# Shaping a minibinder against a fungal profilin

The surface this binder covers is formed by the two ends of its target, a profilin from Tremellomycetes. The N-terminal and C-terminal helices lie there together, bordered by short loops and part of a strand. The binder is a chain of 66 residues with four helices.

Target sequence: MSWQAYVDDQLLATGKVTKAAIIGKQGGIWAASSGYNLAQKEQDFVTKTAFKDPGAAQGNGITLAGFKFMTIKAEPDEVIGRKGERGVFLVPTTQAILIAEYDAPIQAADANIVVTKLADYLKGVGY

Starting binder: SAALELYESMSMEEAARLVRRYRREFRERAREAGIDLSEEEVARHMGPALSYEEFLEALESLIASQ

Backbone model:
Amino acid sequence: MSWQAYVDDQLLATGKVTKAAIIGKQGGIWAASSGYNLAQKEQDFVTKTAFKDPGAAQGNGITLAGFKFMTIKAEPDEVIGRKGERGVFLVPTTQAILIAEYDAPIQAADANIVVTKLADYLKGVGY
Amino acid sequence: SAALELYESMSMEEAARLVRRYRREFRERAREAGIDLSEEEVARHMGPALSYEEFLEALESLIASQ
């Protein structure tokens, strides 16, 4: 299965994720939902800062495709952003970081289940 | 997807061994075609493969992109 199929079929098609991307920990967008244009500085934040410097992640917030979230959680296994009813999960695997956004009427818990299920599968098979 | 469905029919350990085998074969087959990939580069070009068809599609796509 292509990386784009993971974004399209396992994240977006569930109806629980509105925007998604898969970024390699060494850099590069492996796949992204249509129109989800992540700037290089946004990619670098995800790969270099969010999980390695949680204090900076808390202070900076999370900007993705030009939209800024407030960081509400920054842990080694998960970084969470929120702005009103819109939110984002950053979930690392062995080799990549999953980015999954949701917005009303989608509940945060439903988006989290979807993205963590994919992350757990990828980690389980060495990705 | 088909990959997640196949995974549900086998243990995680069996799937991980198969995926590792296909990643190793992918890197070797790419090298035979003149393409030297790091381990990270293999992952970018081929997601978890649990069938020969998935492996072959990824390999053909890599070679065609050169």

All structures and binding outcomes here are computational predictions, and none has been measured. Each step alters the baseline, meaning the best design so far, and is judged against it. Substitutions always refer to the binder.

## Helix 3 and the adjoining loop

What does A43V, a small increase in bulk on helix 3, do? Predicted binding is greatly reduced, and no reliable complex emerges. The binder's Ala43 rests against the target's Trp30 and Tyr127 while its backbone hydrogen-bonds to the target's Trp3. With the main chain that close, there is probably no room for a branched side chain, so alanine stays.

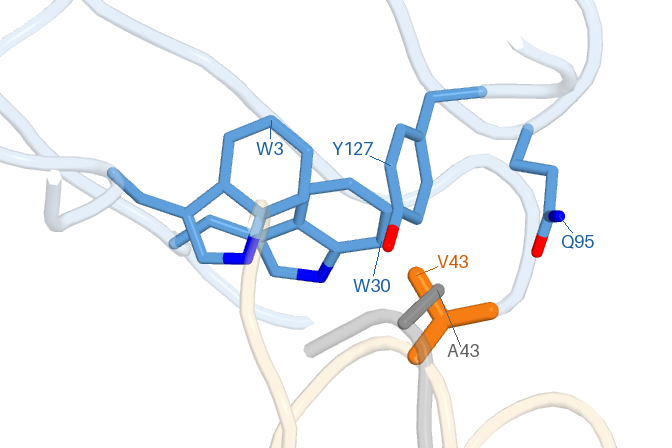
A43V beside the target's Trp3, Trp30 and Tyr127, with the old side chain in gray, the new one in orange and target residues in blue. Only one of the repeated predictions is pictured each time, with dashes for its possible hydrogen bonds; some don't hold up in repeat predictions, and the text doesn't count them.

Next door, how does R44K, a swap of one positive charge for another, fare? Predicted binding is essentially unchanged. Lysine lies against the target's Trp30 as arginine does, although the backbone hydrogen bond to the target's Trp3 disappears. Either long side chain seems able to cover the ring, and the baseline keeps arginine.

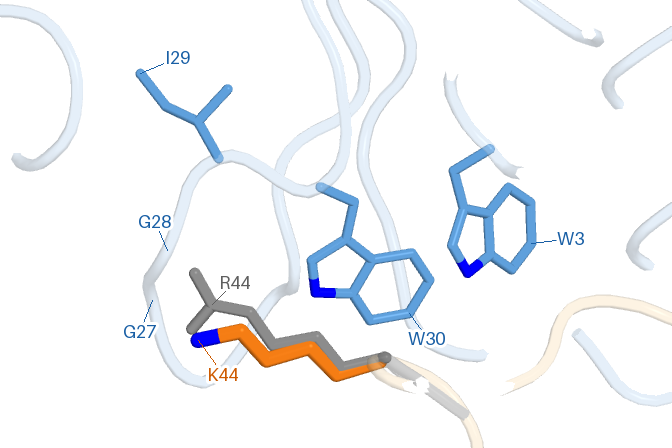
R44K with the target's Trp3, Gly28, Ile29 and Trp30.

What happens when G47V puts a side chain on the loop after helix 3? Predicted affinity is higher. Glycine only grazes the target, whereas valine nestles against its Met1, Ser2, Trp3 and Tyr6, plausibly filling a vacant, partly aromatic space. Elsewhere, the hydrogen bond to the target's Met1 backbone passes from the binder's Glu54 to Glu57, and the target's Gln95 trades a hydrogen bond with the binder's Arg23 for contact with Ala43. Val47 joins the baseline.

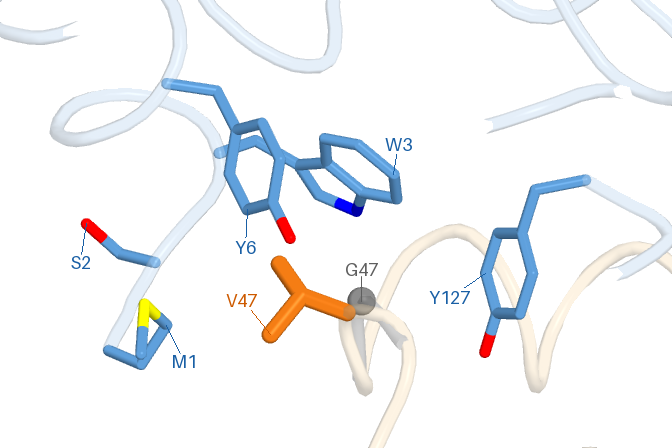
G47V with the target's Met1, Ser2, Trp3 and Tyr6.

## Pairs of positions across the binder face

How does the design respond to R23F on helix 2 together with E57D on helix 4? It is predicted to bind far worse, with no trustworthy placement on the target. In the baseline, Arg23 hydrogen-bonds to the backbone of the target's Gly126 and leans on its Tyr127, while Glu57 reaches the target's Met1 backbone. Phenylalanine cannot make that hydrogen bond, and aspartate may be too short for its own. Either could be responsible, and neither is kept.

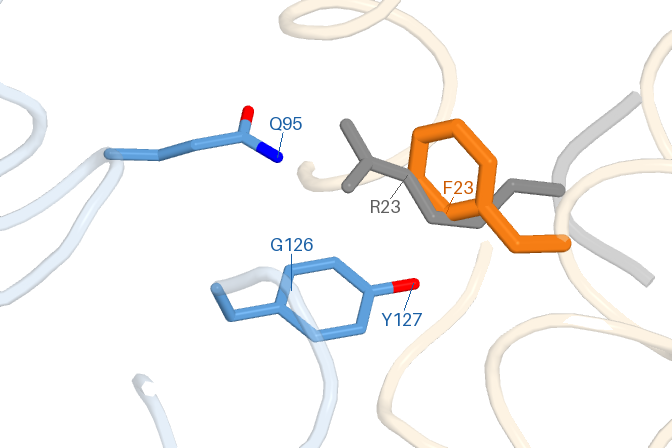
R23F with the target's Gln95, Gly126 and Tyr127.

And what of A3I on helix 1 combined with E40D on helix 3? The pair is predicted to stabilize the complex. Where the binder's Ala3 hardly reaches the target, isoleucine meets its Tyr6, Gln10 and Tyr121, a natural setting for a larger nonpolar group. Asp40 retains glutamate's contact with the target's Gln26 and adds a hydrogen bond to its Gln95. The binder's Arg23 also regains its bond to Gln95, while Ala43 loses touch with that residue. The gain cannot be divided between the two substitutions, and both enter the baseline.

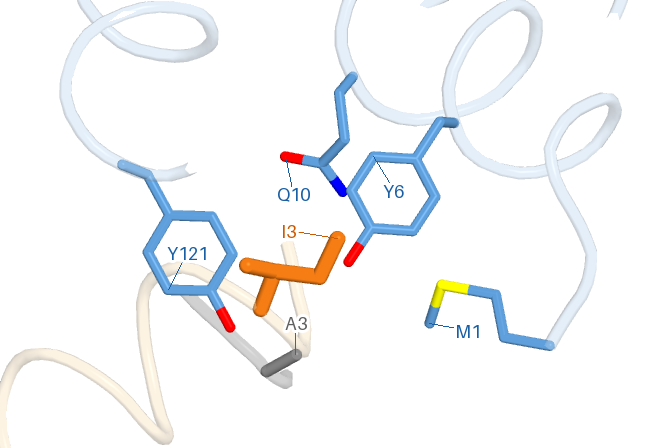
A3I with the target's Tyr6, Gln10 and Tyr121.

What follows from introducing two aromatic rings, A16Y on helix 2 and V47W in the loop? Predicted affinity is much lower, and the binder's position becomes uncertain. Its Ala16 only skims the target's Gly124 and Val125, while Val47 is already fitted against the target's N-terminus. Crowding at either site is plausible, and the pair is dropped.

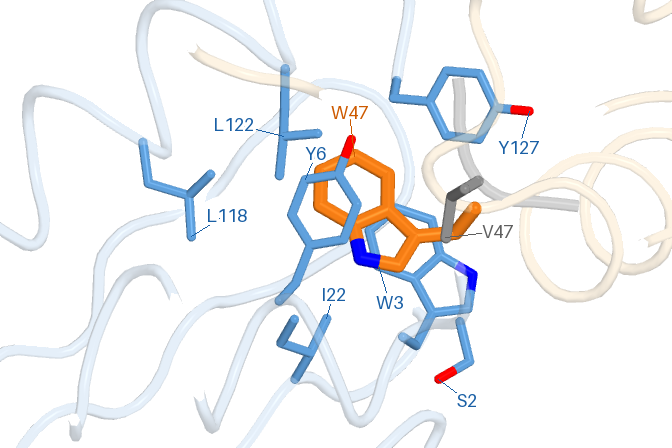
V47W laid onto the earlier design's pose, with the target's Ser2, Trp3, Tyr6 and Tyr127.

## The loop and its flanking helices

How does P48F, which exchanges the loop's proline for phenylalanine, turn out? Predicted binding is sharply reduced, leaving no dependable model of the complex. The binder's Pro48 sits among the target's Trp3, Leu122, Val125 and Tyr127, touching both ends of that chain at once. Its compact ring probably matches the site while also restraining the loop, and phenylalanine reproduces neither property. Proline remains.

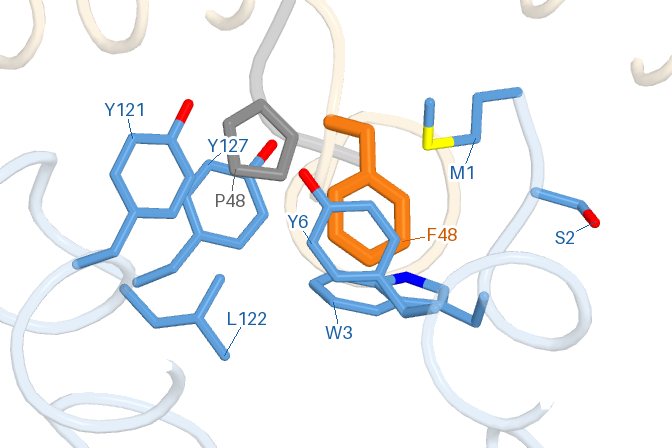
P48F laid onto the earlier design's pose, with the target's Trp3, Tyr6, Leu122 and Tyr127.

What about A15N, a polar substitution on helix 2? Predicted affinity is lower, so it is set aside. Both side chains merely brush the target's Val125, yet farther away the binder's Ile3 loses the target's Gln10 and Asp40 loses its hydrogen bond to the target's Gln95. The local contacts do not explain this, though asparagine generally suits a helix less well than alanine.

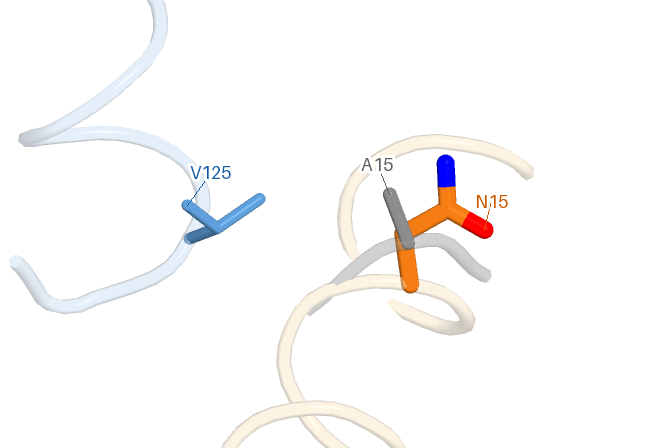
A15N beside the target's Val125.

What if helix 3 receives both E39Y and R44L? The combination is predicted to destabilize the complex severely, and no convincing arrangement is found. The binder's Glu39 has only marginal contact with the target's Gln95. Arg44, in the current baseline, lies along the target's Gly28 and Trp30, hydrogen-bonds to the backbone of its Ile29 and uses its own backbone to bond to Trp3. Leucine lacks the reach and polar tip shared by arginine and lysine, but the tyrosine may also contribute. Neither is carried forward.

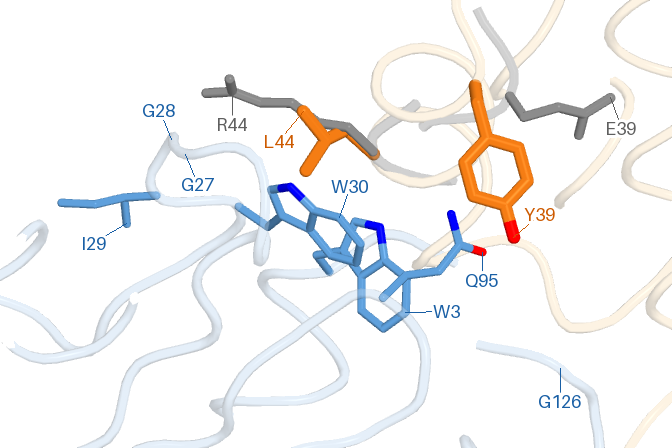
R44L and E39Y laid onto the earlier design's pose, with the target's Gly28, Ile29, Trp30 and Gln95.

Back on helix 2, what is the effect of V19R? The variant is predicted to bind much worse and has no well-defined position on the target. The binder's Val19 covers the target's Val125 and Tyr127. A long, charged side chain is probably hard to accommodate on that nonpolar patch, and valine is retained.

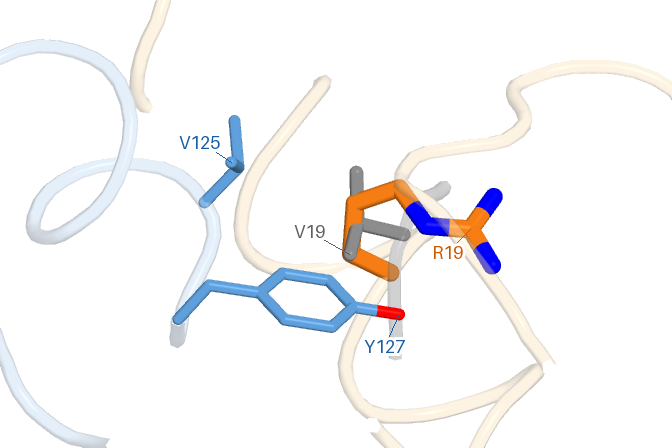
V19R with the target's Val125 and Tyr127.

## Loop positions 47 and 48

What difference does the single extra carbon of V47L make? Predicted binding is greatly reduced. Leucine touches the same target residues as valine, Met1, Ser2, Trp3 and Tyr6, and even adds a backbone hydrogen bond to the target's Tyr127. Helix 1, however, rearranges its contacts: the binder's Ser1 and Leu4 meet the target's Tyr121, Tyr7 leaves it, and Leu4 leaves the target's Lys117. The bond from the binder's Asp40 to the target's Gln95 also goes. The longer side chain may nudge the whole binder out of register, although the contacts do not clearly account for so large a drop. Val47 stays.

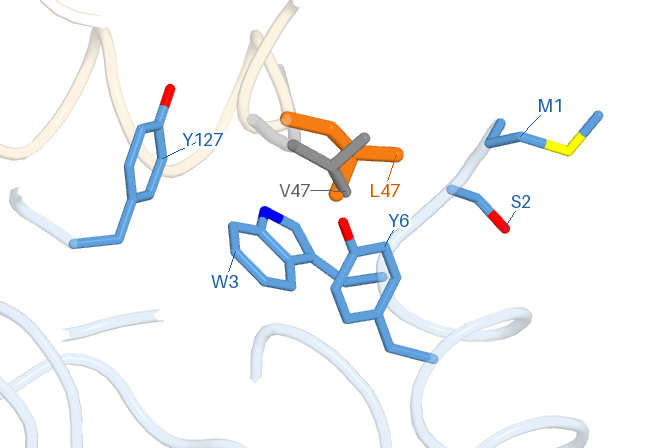
V47L with the target's Met1, Ser2, Trp3, Tyr6 and Tyr127.

How does a smaller loop residue, P48A, fare alongside the charge reversal E57K? Predicted affinity is far lower, with no credible docked structure. Alanine would fill less of the hollow between the target's Trp3 and Tyr127 and leave the loop more flexible. The binder's Glu57 now only grazes the target's Met1, which makes the lost proline the likelier cause, but the pairing cannot establish that. Both are discarded.

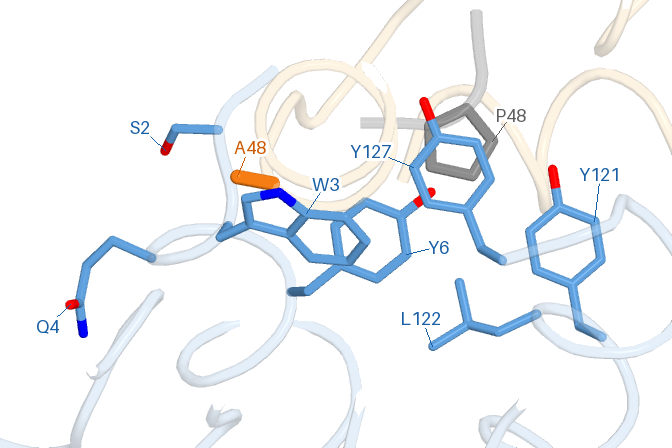
P48A laid onto the earlier design's pose, with the target's Trp3, Tyr6, Leu122 and Tyr127.

What does the largest side chain do here, in P48W? It is predicted to destabilize the complex strongly, and the binder cannot be placed with confidence. Tryptophan offers ample nonpolar surface for the target's Trp3, Leu122, Val125 and Tyr127, but nonpolar character seems insufficient without proline's shape and backbone restraint. The baseline is left as it is.

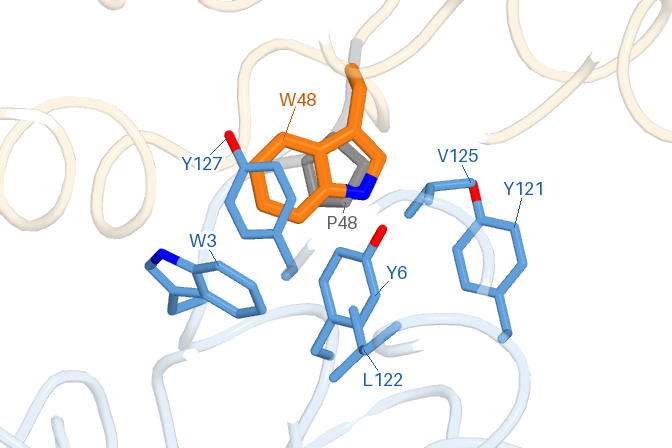
P48W laid onto the earlier design's pose, with the target's Trp3, Leu122, Val125 and Tyr127.

## Helix 3, helix 2 and the loop

What happens when D40N removes a charge while preserving size? Predicted binding is reduced. Asparagine still touches the target's Gln26 and hydrogen-bonds to its Gln95, now through that residue's backbone as well. The binder's Ala43 gains contact with Gln95, but Arg23 loses its hydrogen bond there. Aspartate may better support an arrangement in which positions 23 and 40 both engage this glutamine, and it is kept.

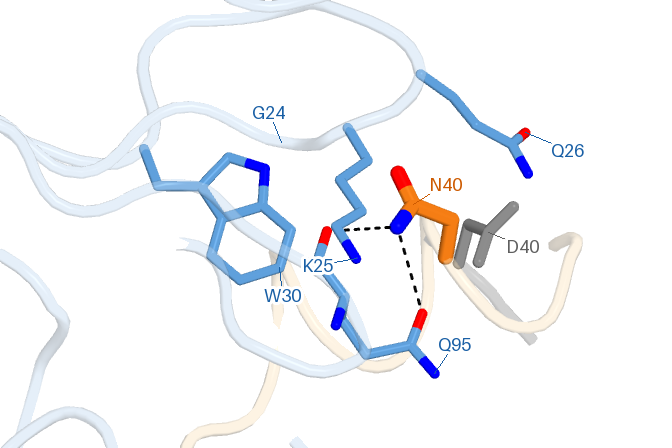
D40N with the target's Gln26, Trp30 and Gln95.

One residue earlier, what comes of trimming the side chain with E39A? The design is predicted to bind worse. Position 39 scarcely meets the target's Gln95 in either form, yet the binder's Asp40 loses its bond to that residue and Ile3 loses the target's Gln10. The effect appears indirect, with no clear cause in the contacts. Glutamate stays.

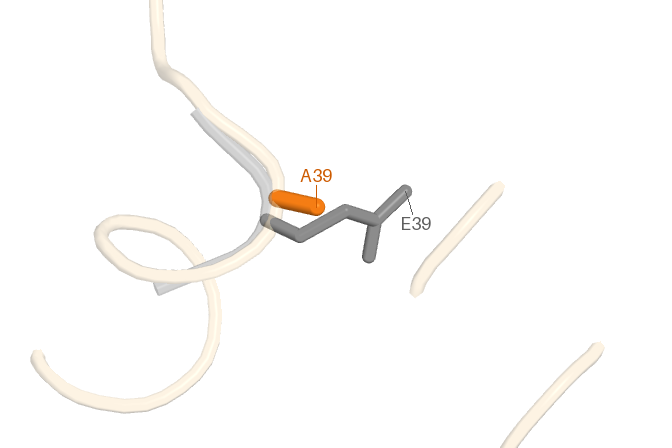
E39A, with no target residue close enough to be drawn.

How does A16Q, a longer and polar side chain on helix 2, behave? Predicted affinity is much lower. Glutamine makes a new hydrogen bond to the backbone of the target's Gly124, and the binder's Leu4 picks up the target's Tyr121. Meanwhile the binder's Met12, Ile3 and Asp40 lose their contacts with the target's Tyr121, Gln10 and Gln95, respectively. As may be true of tyrosine here, the extra bulk seems to disturb the wider fit, and alanine is retained.

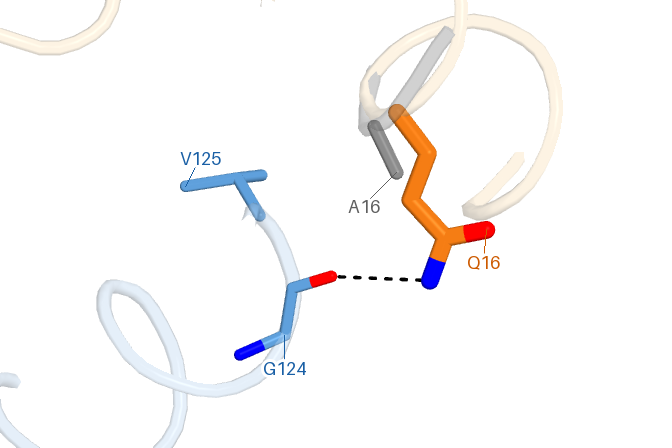
A16Q with the target's Gly124 and Val125.

And what of P48Y, which gives the loop a ring with a hydroxyl group? Predicted binding is again greatly reduced, without a reliable bound structure. Like the other replacements, tyrosine presumably cannot mimic the way proline sits among the target's Trp3, Leu122, Val125 and Tyr127. It is not adopted.

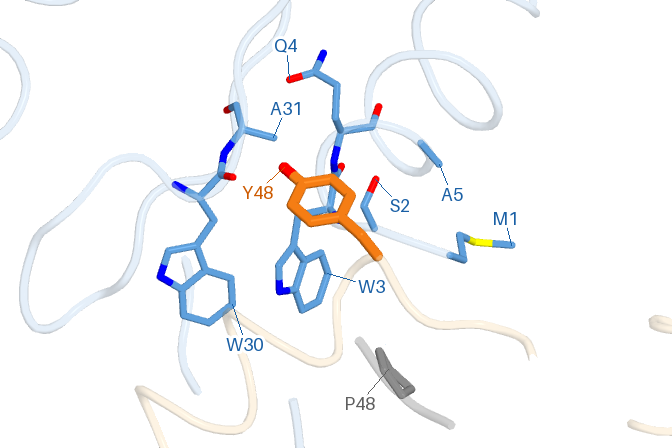
P48Y laid onto the earlier design's pose, with the target's Met1, Ser2, Trp3 and Trp30.

## The assembled interface

The best design carries A3I, E40D and G47V. It is predicted to bind far better than the starting binder, and its interface is modelled with confidence.

Final binder: SAILELYESMSMEEAARLVRRYRREFRERAREAGIDLSEDEVARHMVPALSYEEFLEALESLIASQ

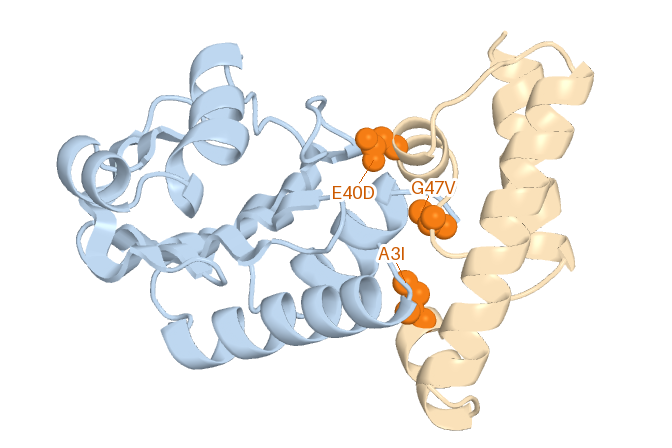
The final complex, with the target in pale blue, the binder in pale orange and the side chains that differ from the start as orange spheres.

The predictions favor compact, closely fitted side chains around the target's Trp3 and Tyr127: alanine at binder position 43, valine at 47, proline at 48 and valine at 19. The backbone of the binder's Met46 also hydrogen-bonds to Tyr127. Along the target's Tyr6, Gln10 and Tyr121, the favored design places Ile3, supported by the binder's Tyr7 and Met12 on Tyr121, although the isoleucine was only tested together with Asp40.

On the polar side, the predictions favor the binder's Asp40 and Arg23 both bonding to the target's Gln95, with Glu39 left in place. A long, basic residue suits position 44 over the target's Trp30, and arginine and lysine come out about equal.

They disfavor replacing Pro48, going beyond alanine at 15, 16 or 43, going beyond valine at 47, and putting arginine at 19. An added hydrogen bond is no guarantee either: Leu47, Asn40 and Gln16 each gain one, and each lowers predicted affinity while contacts elsewhere are lost.